Student: The target is a cation transporter from Clostridium, possibly a single domain of it: MNNEEKLELVLEGLNCAGCSAKIEDRVNKLEDVESASINFANKVLTIKFRNLNKKNIIMKDTRSIVNKLEPHVKVLERQKT

The starting antibody Fv, numbered sequentially along each chain, is: VH: QVQLQQSDAELVKPGASVKISCKASGYTITSYYLHWVKQKPEQGLEWIGYIDPKDGDTKYNEKFKGKATLTADKSSSTAYMQLNSLTSEDSAVYFCKMNPRKYWGQGTTLTVSS VL: DIVMTQSQKFMSTSLGNRVSVTCKASQNNDRGVAWFQQKPGQSPKTLIYSDNSRYSGVPDRFTGSGSGTDFTLTINNVQSEDLAEYFCQQEPPFLLTFGGGTKLEIK

Computed backbone of the complex, before any changes:
């Protein structure tokens, strides 16, 4: 229950709500992802997952999804505050 | 409870086509990909391809391009695989499989007899 | 493309023993594996996903381990109902790649 991890990615250049929904849907279908949602107002994709060892593969697959669907969007890991 | 119910066994002649169904229940079919897998007796599992029932997007193992065609009808919560130009090499058990949640259908035995 | 290899096609053991089924990926793509059990005449049943996560209802005597290219399914305290074939699988993005399987005999 307490092993939930979170990854926040800024999707710079995302300007299409339909594209946002498609990215969200594809990321939610990844093997190691518990849930994913995009806040279209601030362009932040939040990904919840359990296994910290899978952070890099989740990031790689998410970049691949975004690049295929929206080639001009940059995927940046949100810095901790 | 999640369930993938496949159509009954088929006995067909070489050169014919067959359409195998996979009906989903216990979840919303558009939430996950459906994969199709082939298993010949005493052989391993071969991935055929997937369909996203939400929008009909497909991807095929190169080996099965032209052999298999994947479709889905989200209103009936049913996915389909059509196999064309059947030969004895197509005789196998075929499974649908939900991913990423990894549920399997019960399998459909296809026998192609000369 | 990734090839998943299960080098042992057959393994034989006795009740109560510990066995290890191995699976090797042809290259490290930073992906984990899933493990399936298939009893004669049945469809595969999911045991393990994401390397070491047990599916609901899977006995804790089944454990998954390994990383990189080398993965192991360990069965502790083998029971008679464990007579089955065991397959590993990787999922490169939205693909499925299966190992050749390992048949466990119990004697």
């Amino acid at each position: 229950m307490n092993n939930e991890e979170k990854l926040e990615l800024v999707l710079e250049g995302l300007n299409c709500a339909g594209c946002s929904a498609k990215i969200e849907d594809r990321v939610n279908k990844l093997e190691d992802v518990e849930s994913a949602s995009i806040n279209f107002a601030n362009k932040v994709l939040t990904i919840k997952f359990r296994n910290l060892n899978k952070k890099n593969i989740i990031m790689k697959d998410t970049r691949s999804i975004v690049n295929k669907l929206e080639p001009h969007v940059k995927v940046l890991e949100r810095q901790k505050t | 409870q999640v369930q993938l119910q496949q159509s009954d066994a088929e006995l067909v002649k070489p050169g014919a086509s067959v359409k195998i169904s996979c009906k989903a229940s216990g979840y919303t079919i558009t939430s996950y990909y459906l994969h199709w897998v082939k298993q010949k007796p005493e052989q391993g599992l071969e991935w055929i391809g997937y369909i996203d029932p939400k929008d009909g997007d497909t991807k095929y193992n190169e080996k099965f391009k032209g052999k298999a065609t994947l479709t889905a009808d989200k209103s009936s919560s049913t996915a389909y695989m059509q196999l064309n130009s059947l030969t004895s090499e197509d005789s196998a058990v075929y499974f649908c499989k939900m991913n990423p949640r990894k549920y399997w259908g019960q399998g459909t035995t296809l026998t192609v007899s000369s | 493309d990734i090839v998943m290899t299960q080098s042992q096609k057959f393994m034989s053991t006795s009740l109560g023993n510990r066995v290890s089924v191995t699976c090797k990926a042809s290259q490290n793509n930073d992906r984990g594996v899933a493990w399936f059990q298939q009893k004669p005449g049945q469809s595969p049943k999911t045991l393990i996903y994401s390397d070491n996560s047990r599916y609901s209802g899977v006995p804790d005597r089944f454990t998954g381990s390994g990383s990189g290219t080398d993965f192991t399914l360990t069965i502790n305290n083998v029971q008679s109902e464990d007579l089955a074939e065991y397959f590993c699988q990787q999922e490169p993005p939205f693909l499925l790649t299966f190992g050749g399987g390992t048949k466990l005999e119990i004697k």

Tutor: All the structures and binding effects we discuss are computed predictions, not measurements.

Student: What does light-chain P93L do?

Tutor: Predicted binding is much stronger, and this variant becomes the incumbent. The proline in CDR-L3 rests against target D61, whereas leucine also reaches target S64. Neighbouring light-chain F94 gains contact with target K29, though heavy-chain D52 loses its salt bridge to target R26. The longer nonpolar side chain probably covers this helix face better.

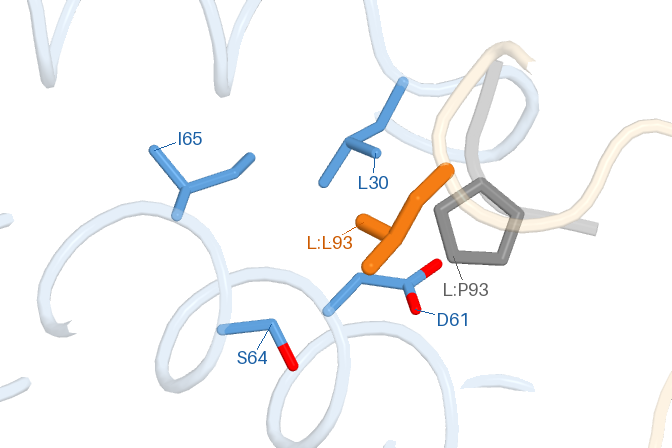
Light-chain P93L near target L30, D61, S64 and I65, with the old side chain gray, the new one orange and target residues blue. In every panel, a dashed line is a polar contact in that particular model; the discussion ignores those that don't recur across predictions.

Student: And heavy-chain P100K + light-chain L93P?

Tutor: It scores level with the incumbent, which stays. In CDR-H3, P100 lies against target K29 and E31, while lysine adds hydrogen bonds to the backbone of target N28, L30 and V33. The restored light-chain proline makes no lasting contact. Since leucine helped there, the lysine plausibly compensates for its loss.

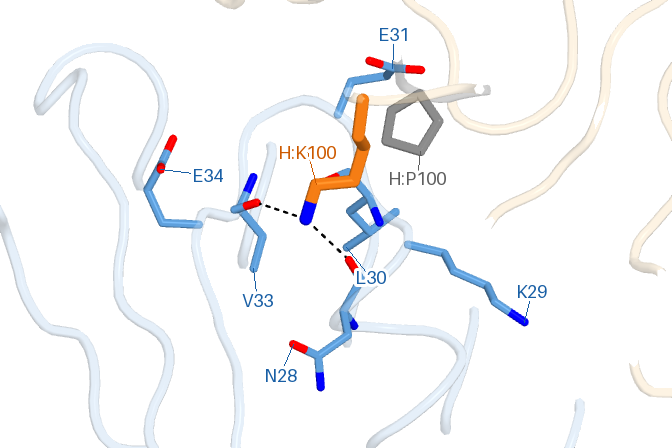
Heavy-chain P100K beside target N28, K29, L30, E31, V33 and E34.

Student: What about heavy-chain K54S?

Tutor: That is predicted to be very harmful. This CDR-H2 lysine forms a salt bridge with target D25, and serine only grazes target K29. In this setting, nothing seems to replace the charge pair.

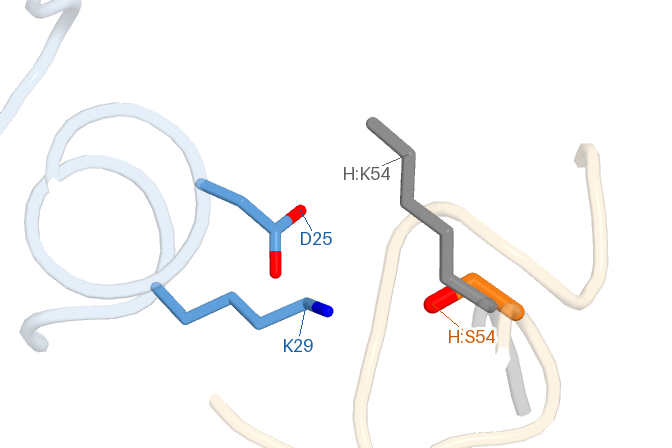
Heavy-chain K54S with target D25 and K29.

Student: How does light-chain N29G + L93V fare?

Tutor: It ranks far worse. N29, in CDR-L1, only brushes target I57 and K60, while L93 meets target D61 and S64. The variant has no reliably predicted placement, so contacts cannot tell us which change is responsible.

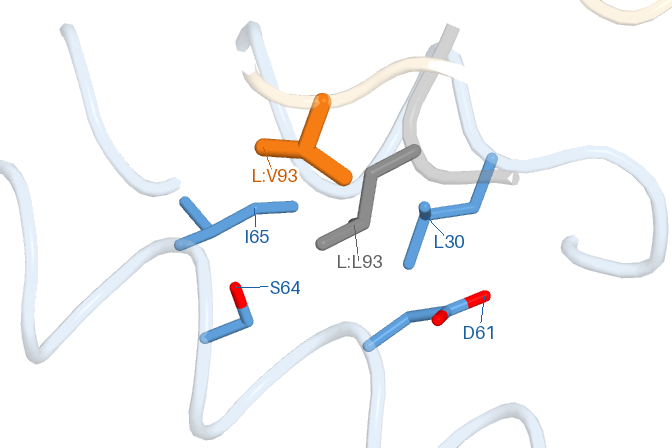
Light-chain L93V near target L30, D61, S64 and I65.

Student: Take heavy-chain T30A + light-chain D51N.

Tutor: Predicted binding is weaker. Heavy-chain position 30 hardly reaches target K29 with either side chain. Light-chain D51, in CDR-L2, pairs with target K54, and neutral asparagine loses that salt bridge. This is the likelier cause, though it is not isolated.

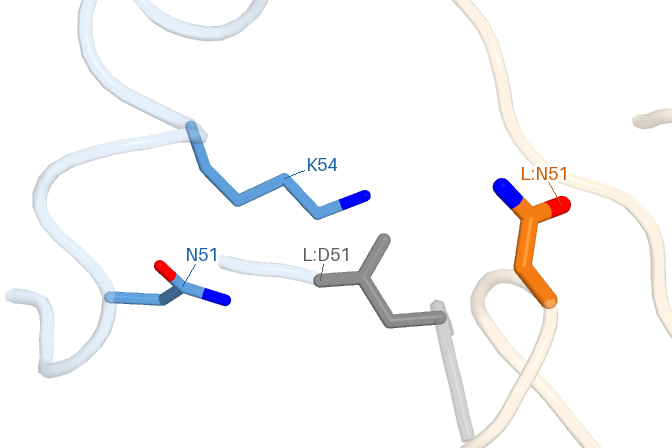
Light-chain D51N with target N51 and K54.

Student: What happens with heavy-chain Y33L + light-chain L93Q?

Tutor: It scores far below the incumbent. In CDR-H1, leucine keeps the tyrosine's contact with target K29. The polar glutamine, however, gives up target D61 and only skims S64, and light-chain R31 loses target I57. I suspect the thinner light-chain packing.

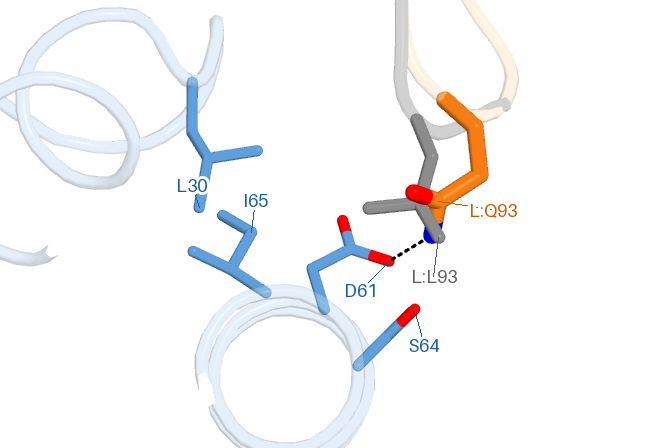
Light-chain L93Q near target L30, D61, S64 and I65.

Student: And heavy-chain D52F + light-chain R31K?

Tutor: Predicted binding is much weaker. Heavy-chain D52 pairs with target K29, despite lying near the like-charged D25. Light-chain R31 lies against target I57 and pairs with D61. Phenylalanine removes a charge and lysine shortens a side chain, but the modelled complex is too uncertain to assign blame.

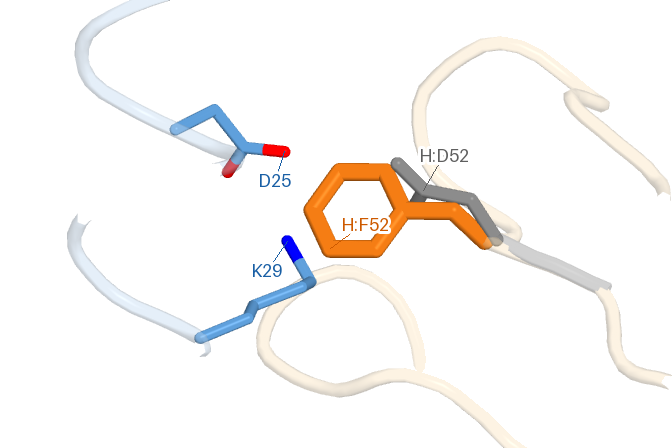
Heavy-chain D52F with target D25 and K29, the variant laid onto the earlier design's pose.

Student: What comes of heavy-chain T30I + S31D?

Tutor: The pair is predicted to be harmless, without improving on the incumbent. Both CDR-H1 positions start at the fringe of target K29. I30 hydrogen-bonds to it through backbone, which needs no particular side chain, and D31 stays peripheral.

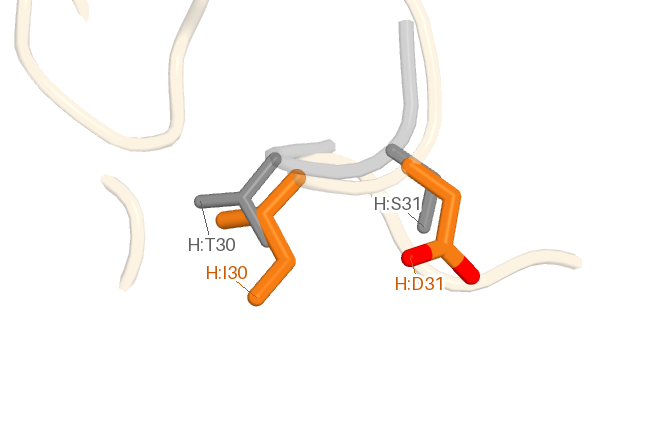
Heavy-chain T30I + S31D, with no target residue close enough to be drawn.

Student: How about heavy-chain D57E + light-chain G32S?

Tutor: This ranks better and becomes the incumbent. The longer CDR-H2 acid keeps the salt bridge to target R26. In CDR-L1, glycine scarcely meets target K54, whereas serine hydrogen-bonds to both D32 and K54 of the target. Heavy-chain S31 also gains a bond to target D25. The added hydroxyl is an appealing explanation, but either change could contribute.

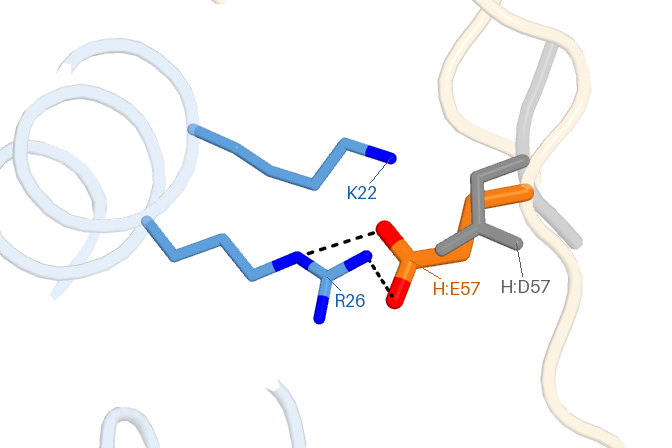
Heavy-chain D57E with target K22 and R26.

Student: What does light-chain R31Y do?

Tutor: It is predicted to be very harmful. Arginine's contact with target I57 and salt bridge to D61 give way to a backbone hydrogen bond with target K60 and contact with S64. Light-chain S32 also loses target K54. Here tyrosine seems to settle elsewhere along the helix without replacing arginine's hold.

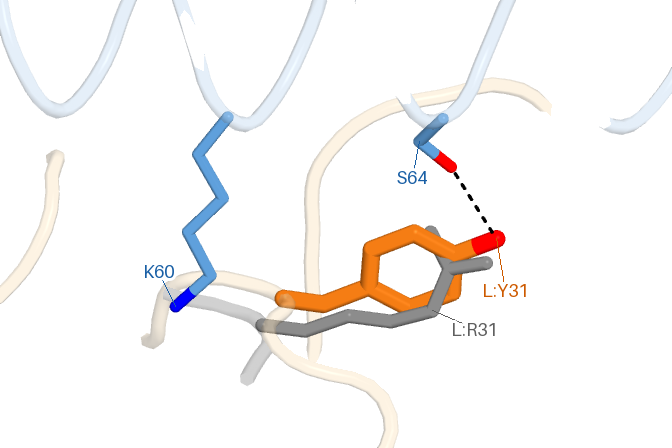
Light-chain R31Y with target K60 and S64, the old binder laid onto the new pose.

Student: And light-chain S32N?

Tutor: It scores below the incumbent. Asparagine keeps the hydrogen bonds to target D32 and K54 and adds one to E31. Meanwhile, heavy-chain S31 loses target D25 and light-chain E91 loses its packing against target E31. The larger side chain may disturb the fit, so an extra bond need not help.

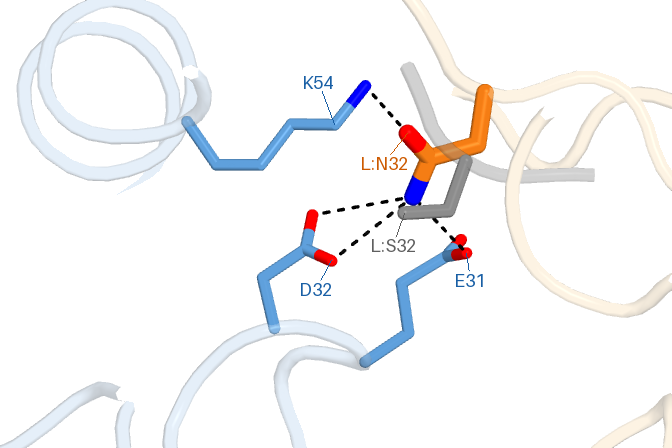
Light-chain S32N with target E31, D32 and K54.

Student: What about heavy-chain Y33L + light-chain R31Y?

Tutor: Predicted binding is far weaker. The leucine keeps target K29 and adds R26, but the tyrosine trades target I57 and D61 for S64. The binder shifts, and light-chain S32 loses its hydrogen bonds. R31Y alone already does badly, and the leucine does not rescue it.

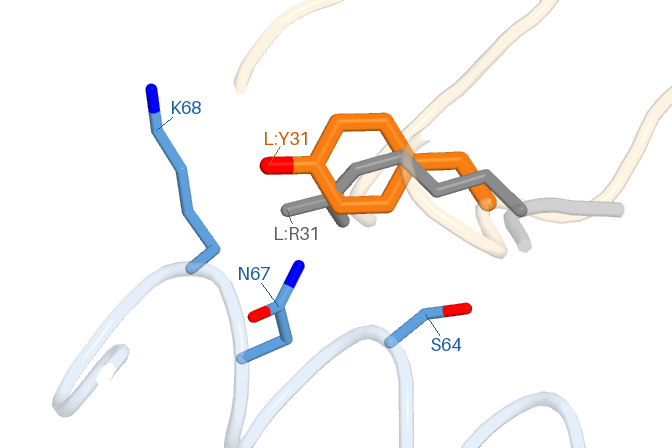
Light-chain R31Y with target S64, N67 and K68, the old binder laid onto the new pose.

Student: Where does heavy-chain Y33L + P100K land?

Tutor: It scores above the incumbent and replaces it. Leucine retains the contact with target K29. P100 meets only that same residue, whereas lysine lies along target K29, L30 and E31 and hydrogen-bonds to the backbone of N28 and V33. Heavy-chain T30 and N99 also gain bonds to target K29. Lysine's amine plausibly suits the carbonyls exposed where the helix ends, although neither change is tested alone.

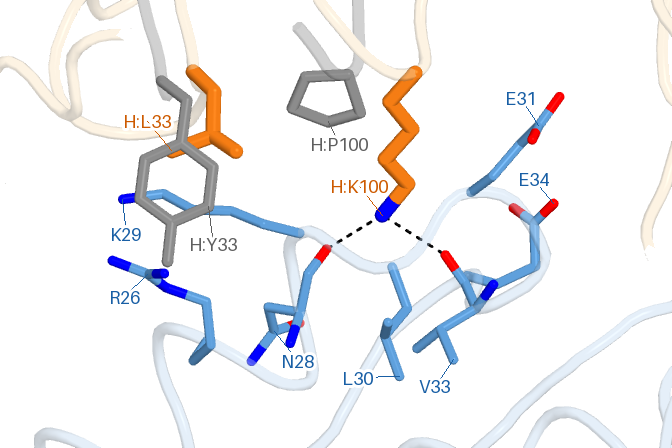
Heavy-chain Y33L + P100K beside target R26, N28, K29, L30, E31, V33 and E34.

Student: And light-chain R31Y + Y55F?

Tutor: It ranks about the same, so the incumbent stays. This time the tyrosine keeps arginine's partners, lying against target I57 and D61, with a hydrogen bond replacing the salt bridge. Light-chain D30 gains a backbone bond to target K54, and position 55 stays off the target. Perhaps the recent heavy-chain changes steady the pose enough to accommodate tyrosine.

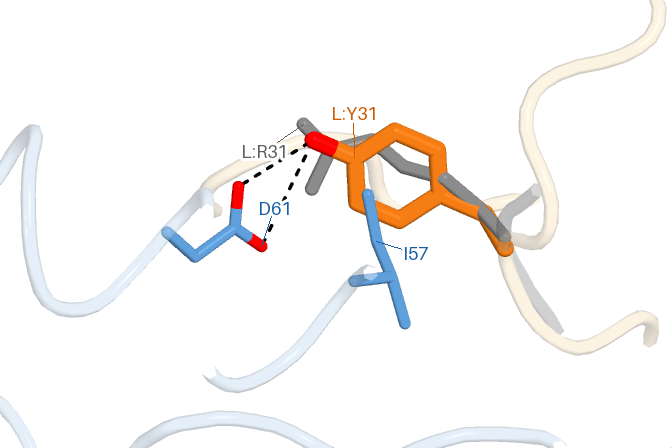
Light-chain R31Y with target I57 and D61.

Student: What of heavy-chain K54S + light-chain R31Y?

Tutor: Predicted binding is essentially unchanged, although each change was very harmful on an earlier design. Serine loses the salt bridge to target D25 but now hydrogen-bonds to both D25 and K29. Tyrosine again holds target I57 and D61. The cost of a change evidently depends on its surroundings.

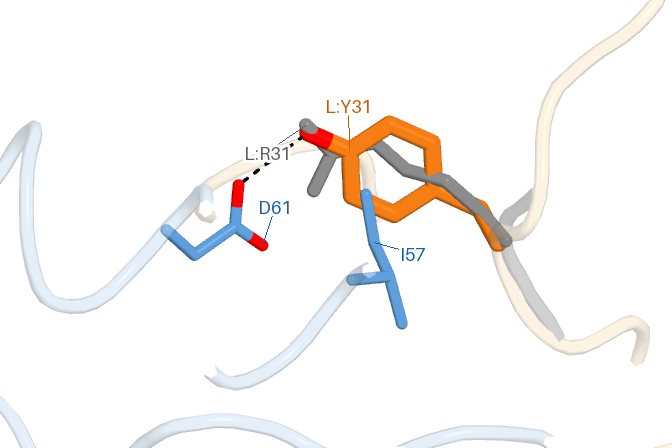
Light-chain R31Y beside target I57 and D61.

Student: How does light-chain S32M + F94K do?

Tutor: It ranks far worse. Methionine touches target D32 and K54 but lacks serine's hydrogen bonds. F94 nestles among target R26, K29, L30 and I65, while lysine finds no stable partner. A positive charge probably suits this greasy patch with basic edges poorly, though both losses may matter.

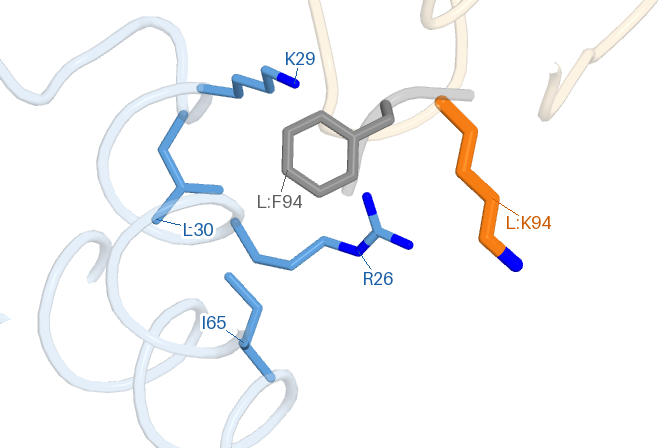
Light-chain F94K with target R26, K29, L30 and I65.

Student: And heavy-chain N99G + light-chain R31Y?

Tutor: The pair is predicted to be harmless, and the incumbent is kept. Glycine drops the CDR-H3 asparagine's hydrogen bond to the backbone of target K29, while tyrosine takes over arginine's contacts with target I57 and D61. The asparagine's bond appears dispensable here.

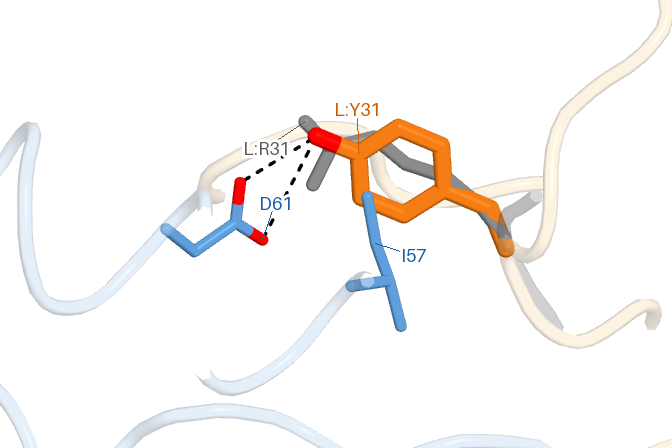
Light-chain R31Y near target I57 and D61.

Student: What happens with heavy-chain L33E + D52E?

Tutor: Predicted binding is much weaker. E33 still meets target K29, and E52 keeps the aspartate's salt bridges to target R26 and K29. However, heavy-chain T30 and N99 lose their bonds to target K29, and heavy-chain K54 lies less snugly against target D25. Crowding acids near D25 may be the trouble, but the contacts explain so large a drop only partly.

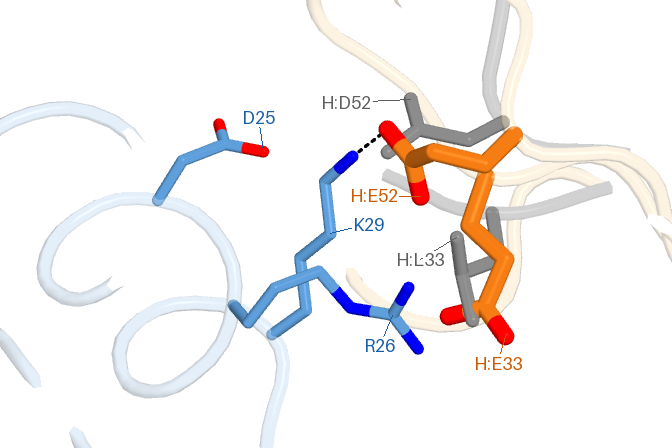
Heavy-chain L33E + D52E with target D25, R26 and K29.

Student: Which design comes out best overall?

Tutor: The one carrying heavy-chain Y33L + D57E + P100K and light-chain G32S + P93L. It ranks far better than the start, with a confidently predicted interface.

Its sequence is: VH: QVQLQQSDAELVKPGASVKISCKASGYTITSYLLHWVKQKPEQGLEWIGYIDPKDGETKYNEKFKGKATLTADKSSSTAYMQLNSLTSEDSAVYFCKMNKRKYWGQGTTLTVSS VL: DIVMTQSQKFMSTSLGNRVSVTCKASQNNDRSVAWFQQKPGQSPKTLIYSDNSRYSGVPDRFTGSGSGTDFTLTINNVQSEDLAEYFCQQEPLFLLTFGGGTKLEIK

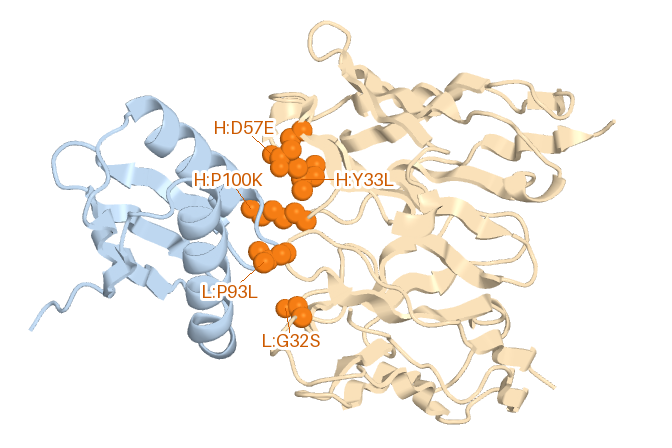
The whole final complex, with the target pale blue, the binder pale orange and side chains that differ from the start as orange spheres.

Student: So what does this target want from a binder?

Tutor: The predictions favor acids at heavy-chain 52, 55 and 57, facing target K22, R26, K29 and K68, and lysine at heavy-chain 100, reaching the target backbone at N28 and V33. Heavy-chain 33 works as leucine against target K29. On the light chain, they favor nonpolar L93 and F94 over target D61, L30 and I65, with a small hydrogen-bonding serine at 32 and an acid at 51 around target D32 and K54.

Heavy-chain K54 and light-chain R31 are the safer partners for target D25 and D61, since serine and tyrosine are tolerated only once the later heavy-chain changes are present. The predictions argue against enlarging light-chain 32 and, less certainly because the changes come in pairs, against shrinking or polarizing light-chain 93, charging light-chain 94, or placing glutamates together at heavy-chain 33 and 52.